# Nanobody mutants against a Nudix hydrolase domain-containing protein

The target is a Nudix hydrolase domain-containing protein from Actinomycetota.

Target sequence: MAHRDGDGFLFCDCGREHWGLHGAAGLLLVRTDLDTAHVLLQLRAGWTHGGGTWAIPGGARDSHEDIVSAAIREAHEEVGVDSTRIDVRQVFADDHGSWRYDTVIALTNDDAGVYAANHESAETRWVPLHDVGGYDLHPGLAAHWTNIAELIRKELTG

Starting nanobody, numbered sequentially along the chain: QVQLVESGGGSVQPGESLRLSCQASGRLDDFFAMAWYRQAPGKQRELVARITWNDKTEYGDSAWGRFTISRDNTRNTVYLQMTSLNVEDTAVYYCNGELVDPYGSGPPKEYWGRGTQVTVSS

Co-folded model of the target and the binder:
């Protein structure tokens, strides 16, 4: 049985605190069976009223896991992703040296078992790729979204 | 360690104004959000105002239309401008800083000031 040793804040050389003693990873899941590509986003509940930002499922990597395994495990735990129904294509790295976050880009041709988008308490949503930039994205995702979106488009045309 | 220190509290009469300040020992833009909370005797602590890293603001019901939160990143200070004060605004006011990983992977980490007393009495 794999042990969980990645949870915790780490003080990064970039001057900020980050979650993940061994870095972190998230799953950016792209659905291709609809009229346009859709990306799975998760609303992070952090404020009492009217507030929150959108992110991808993810979390701290454990020391025994590779990046892809961590992203898939977190997505399964958080939103029920079925790993047998996704196809991993690329990894986008935000590497600070002493800490890193890896965005694992994967495709699916169905909902991949994800919890229903209109469940009020879970707040997950399949968002058209072209609409994602208009969402109030969490800072890390927001900072890299243009580059990540370009990578997604290349995967869809290649 | 990041420390948050409030100032500007005191005693005033109804209808008067006060400006509270919260100085951070670190950089304000390292926080996802900064906020003011208050706690009156016998009541639960409640949100007064919050301001996010991208200047989005939120106000509690008690503060609506009377209080304004702002920040000055060059001075590492968050302000609460309070106007039209009434007796029900009497409370200890606390500065709060919320640090959330830029990717949101873990729980929020909160920092609290020691509080500053505001007393409104005739």

Every structure and binding outcome below comes from prediction, with nothing measured experimentally.

## 1. F32Q, R50Y and L99I

F32Q, R50Y and L99I leave predicted binding about level, so the starting nanobody remains the working design. In CDR1, Gln32 keeps phenylalanine's contact with target Trp47 but gives up Thr53, His138 and Pro139. In CDR3, Ile99 loses most of leucine's packing against target Phe9 and Glu17. In CDR2, where arginine only grazes the target, Tyr50 rests against target His49 and hydrogen-bonds to its backbone, perhaps offsetting these losses.

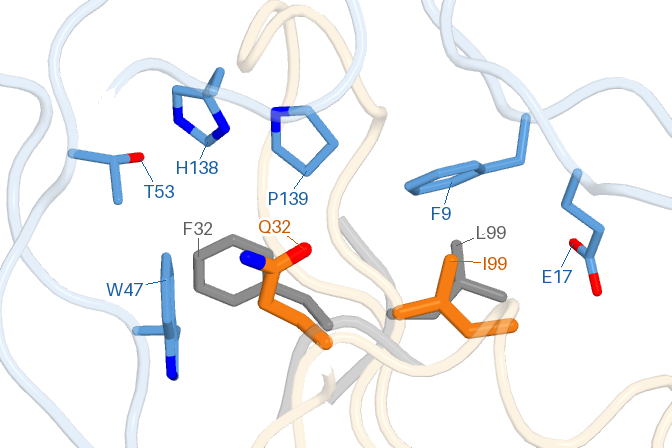
F32Q and L99I, with old side chains gray and new ones orange, near target Phe9, Glu17, Trp47 and Pro139 in blue. Only one of the repeated predictions is pictured each time, with dashes for its possible hydrogen bonds; some don't hold up in repeat predictions, and the text doesn't count them.

## 2. E98R and Y103E

The CDR3 mutant E98R/Y103E is a poorer predicted binder. Binder Tyr103 hydrogen-bonds to target Asp94 and lies against Trp99, Tyr101 and Gly140. Glutamate keeps only the Trp99 packing and brings a negative charge near Asp94, probably adding repulsion. Binder position 98 skims target Trp47 either way.

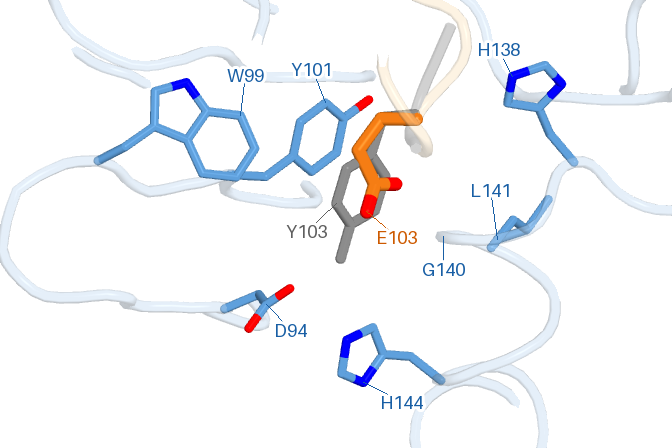
Y103E with target Asp94, Trp99, Tyr101 and Gly140.

## 3. D29A, L99F and D101N

Together, D29A, L99F and D101N are computed to be unfavorable. In the working design, Asp29's backbone hydrogen-bonds to target Arg16, Leu99 meets target Phe9 and Glu17, and Asp101 hydrogen-bonds to target Trp19 and His138. The mutant cannot be placed reliably, so its contacts offer no explanation.

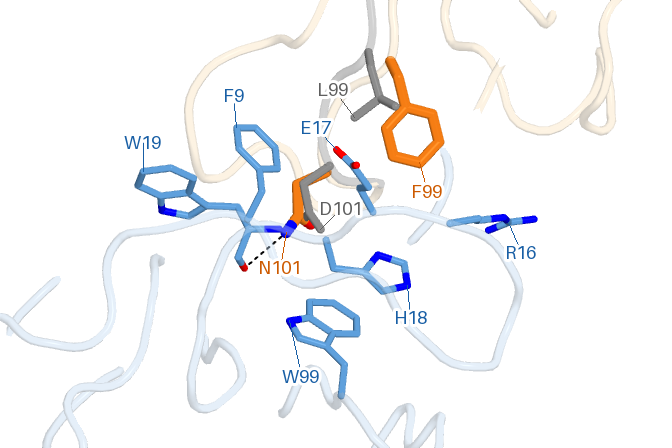
D101N and L99F with target Phe9, Glu17 and Trp19.

## 4. F32I and Y111R

F32I with Y111R is computed to be roughly neutral and is not retained. Binder Ile32 preserves packing with target Trp47, His138 and Pro139, though not Thr53, suggesting that an aliphatic group can largely replace the ring. In CDR3, Arg111 loses tyrosine's hydrogen bond to target Glu17 at little apparent cost.

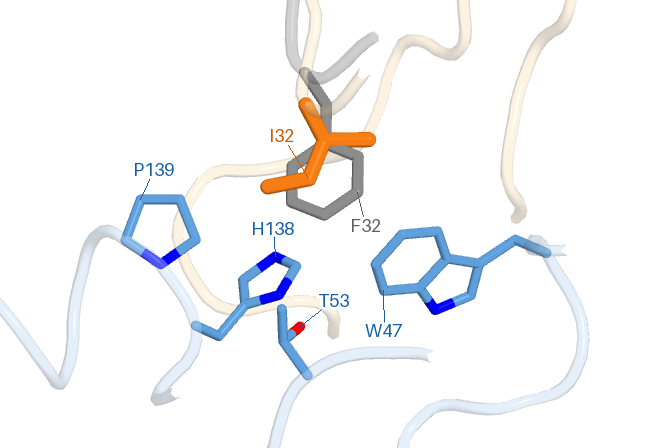
F32I with target Trp47, Thr53, His138 and Pro139.

## 5. V100T, P107S and Y111R

Combining V100T, P107S and Y111R gives a poorer predicted binder. Binder Val100 and Pro107 sit against target His138 and Trp19 respectively, whereas their polar replacements make only glancing contact. Binder Arg111 now forms a salt bridge with target Glu17, apparently too little to repay the lost nonpolar packing.

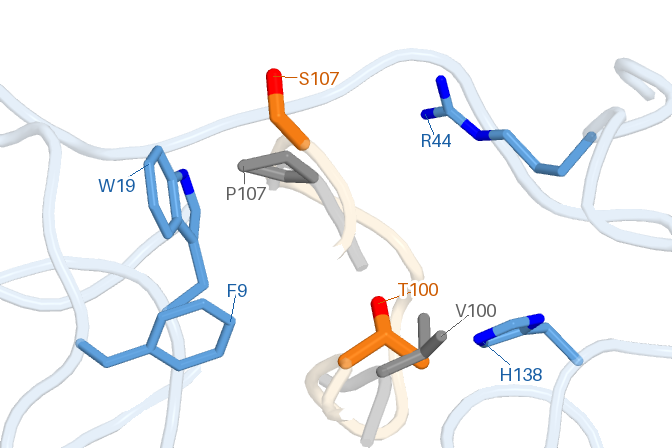
V100T and P107S with target Phe9, Trp19 and His138.

## 6. E98V, L99W and Y111H

The mutant E98V/L99W/Y111H is a comparable predicted binder, and the working design stands. Tryptophan at binder position 99 adds target His18 to leucine's contacts. Binder Val98 loses a faint touch on target Trp47, and His111 lacks the hydrogen bond to target Glu17, so gains and losses may cancel.

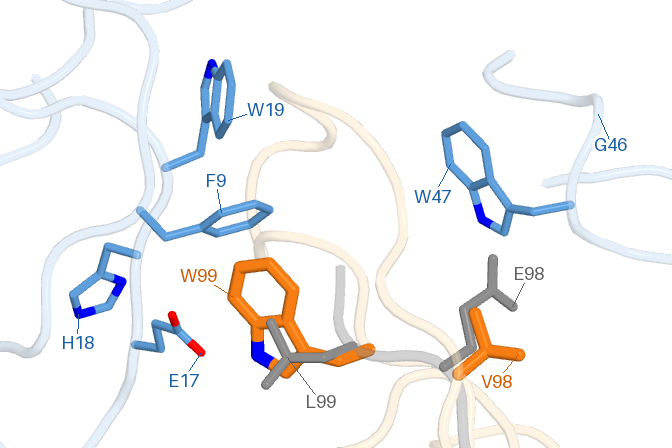
L99W and E98V with target Phe9, Glu17, His18 and Trp47.

## 7. D101S and Y103F

Pairing D101S with Y103F is computed to be unfavorable. Binder Ser101 loses the hydrogen bond to target Trp19's backbone. Lacking a hydroxyl, binder Phe103 no longer bonds to target Asp94 and trades Trp99 for Leu141 and His144. The nanobody also shifts, taking its Phe32 off target Trp47 and His138, so no single contact can be blamed.

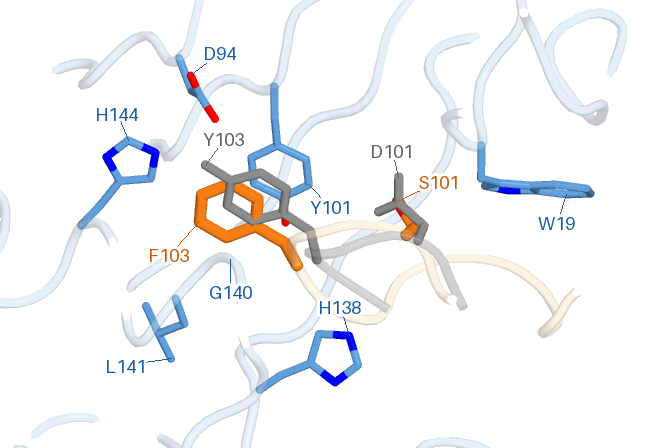
Y103F and D101S with target Trp19, Asp94, Leu141 and His144.

## 8. G106I and Y111K

G106I plus Y111K yields a far poorer predicted binder. No dependable binding position emerges. Because other replacements of binder Tyr111 occur in neutral mutants, suspicion falls on Gly106, where a branched side chain might crowd nearby target Trp19 or distort CDR3.

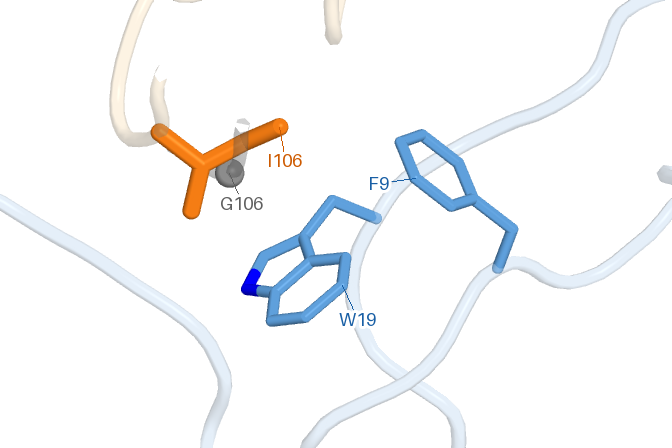
G106I with target Phe9 and Trp19.

## 9. L99K and Y103W

With L99K and Y103W, the nanobody is a better predicted binder and becomes the working design. Its Lys99 exchanges leucine's packing for a salt bridge with target Glu17. Its Trp103 retains tyrosine's contacts, including the hydrogen bond to target Asp94, and also reaches Leu141 and His144. Both charge pairing and the larger ring could contribute.

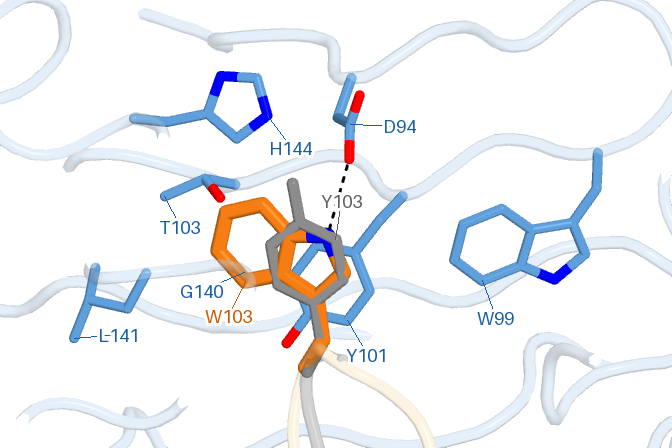
Y103W with target Asp94, Trp99, Tyr101, Leu141 and His144.

## 10. P107V and P108R

Adding P107V and P108R is computed to be strongly unfavorable. Like the prolines, binder Val107 contacts target Phe9 and Trp19, and binder Arg108 contacts target Trp47. Elsewhere, however, CDR3 loses packing against target His18, Trp19 and Trp99. The rigid prolines may therefore help hold the loop's shape.

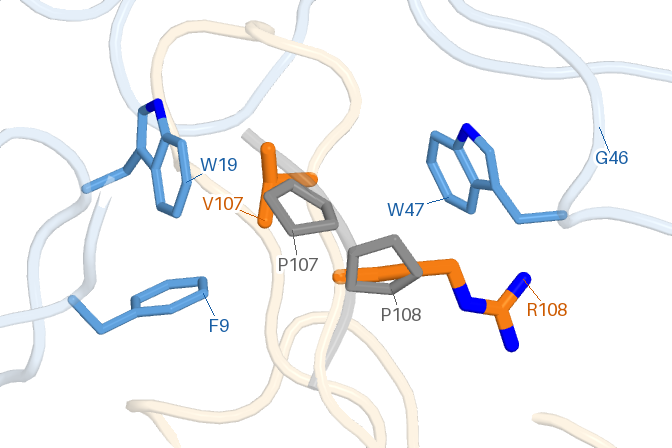
P107V and P108R with target Phe9, Trp19 and Trp47.

## 11. D101G, W103F and G104F

The combination of D101G, W103F and G104F is computed to be favorable and is carried forward. Binder Phe103 leaves tryptophan's site by target Asp94 to lie against Ala24, Ala25, Gly26, Ile56, Gly58 and Tyr101, largely nonpolar residues suited to a phenyl ring. Binder Phe104 keeps glycine's backbone hydrogen bond to target Arg44 and adds packing with Arg44, Thr53, Ala55 and His138.

Binder Gly101 gives up target Trp19 but may let the loop rearrange. Since Phe103 also appears in mutant 7, its value seems to depend on its neighbors.

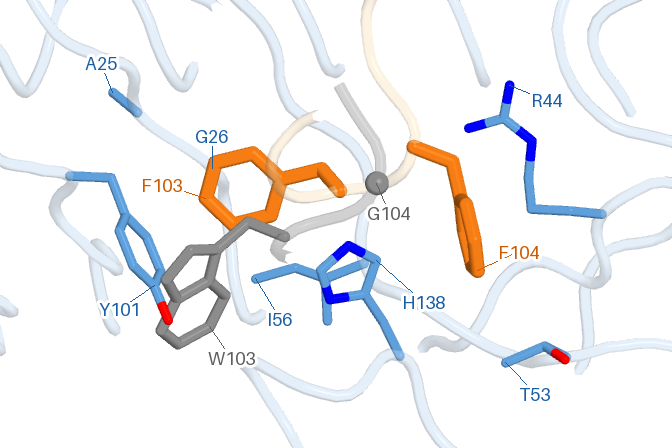
W103F and G104F with target Ala25, Arg44, Ile56, Tyr101 and His138.

## 12. N54S and S105A

Introducing N54S and S105A produces a better predicted binder, the new working design. Binder Ser54 hydrogen-bonds to target Asp136 and binder Ala105 touches target Gly59, as their predecessors do, so these contacts do not explain the gain. Elsewhere, binder Trp53 gains a hydrogen bond to target Leu137's backbone and CDR3 adds packing with target His138 and Phe9, while binder Asp29 and Lys99 lose their salt bridges.

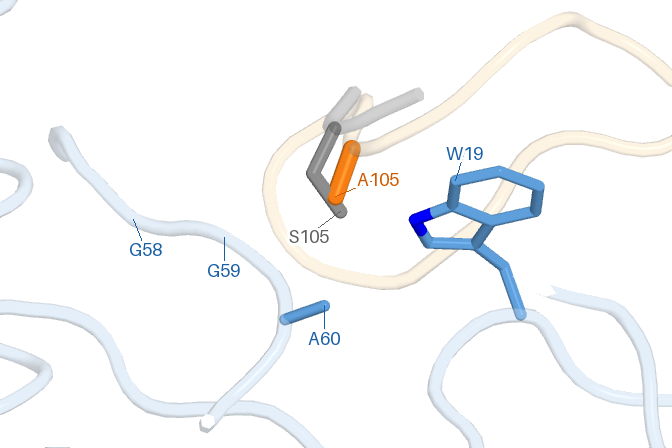
S105A with target Trp19, Gly58, Gly59 and Ala60.

## 13. P102Y and F103P

The P102Y/F103P mutant is a much poorer predicted binder. Binder Pro102 rests on target Trp99 and Tyr101; tyrosine leaves Tyr101 but adds contacts, including a hydrogen bond to target Asp94. Binder Pro103 keeps only target Ala24 and Tyr101 and loses the backbone hydrogen bond to Arg44. The nanobody moves and CDR2 loses its bonds to target Asp136 and Leu137, losses that together probably outweigh the gains.

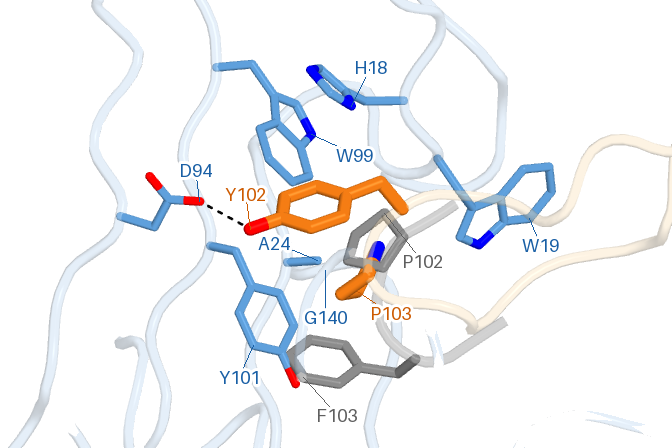
F103P and P102Y with target Ala24, Asp94, Trp99 and Tyr101.

## 14. F32Q, F103N and F104L

Jointly, F32Q, F103N and F104L are computed to be highly unfavorable. The mutant's placement is too uncertain to assign contacts. F32Q also occurs in a neutral mutant, so the likelier cause is removal of the CDR3 rings that cover the target around Ala24, Ala55 and Ile56.

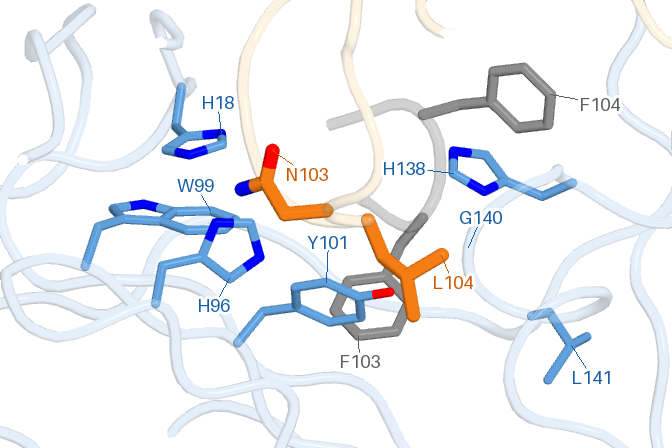
F103N and F104L, overlaid on the working design's pose, with target Trp99, Tyr101 and His138.

## 15. P102Y and G106A

P102Y together with G106A makes a far poorer predicted binder. Binder Tyr102 trades target Tyr101 for His18 and Gly140, while binder Ala106 packs against target Trp19, which glycine only brushes. The nanobody shifts and again loses its CDR2 bonds to target Asp136 and Leu137. Both Tyr102 mutants share this pattern, suggesting that replacing the proline disturbs the fit, although neither isolates it.

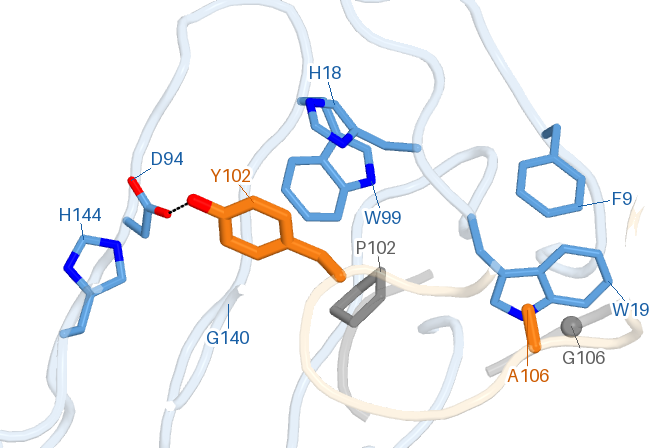
P102Y and G106A with target His18, Trp19, Trp99 and Gly140.

## Final design and target preferences

Mutant 12 is the best design overall and a far better predicted binder than the start. It carries N54S, L99K, D101G, Y103F, G104F and S105A, and its interface is modelled with confidence.

Final sequence: QVQLVESGGGSVQPGESLRLSCQASGRLDDFFAMAWYRQAPGKQRELVARITWSDKTEYGDSAWGRFTISRDNTRNTVYLQMTSLNVEDTAVYYCNGEKVGPFFAGPPKEYWGRGTQVTVSS

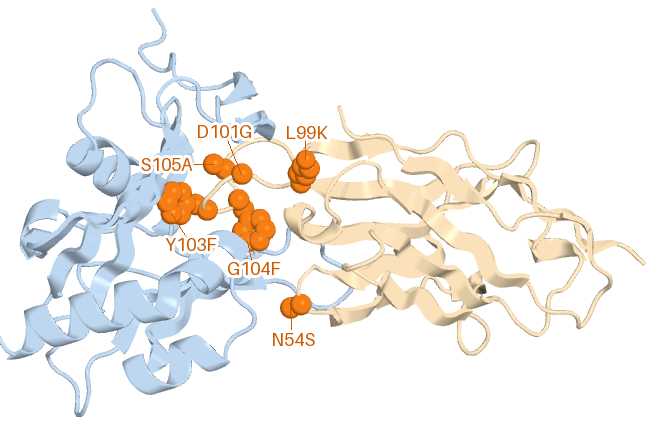
The final complex, with the target pale blue, the binder pale orange and side chains that differ from the start as orange spheres.

The predictions favor an interface led by CDR3, though every preference is inferred from combined mutations. With glycine at binder position 101, phenylalanines at 103 and 104 cover the target's Ala24–Gly26 stretch and the surface around Arg44 and Ile56. Nearby, the binder fares best with nonpolar Val100, small Ala105 and Gly106, and prolines at 102, 107 and 108.

In support, the predictions favor a hydrophobic binder residue 32 against target Trp47 and Pro139, and hydrogen bonds from binder Trp53 and Ser54 to target Leu137 and Asp136. Binder Asp30 and Lys109, never varied, complement the charges of target Arg16 and Glu17, while binder positions 99 and 111 appear more tolerant. The changes to avoid, on these predictions, are a nonaromatic residue at 103, added bulk at 106, polar replacements at 100 and 107, and loss of the CDR3 prolines.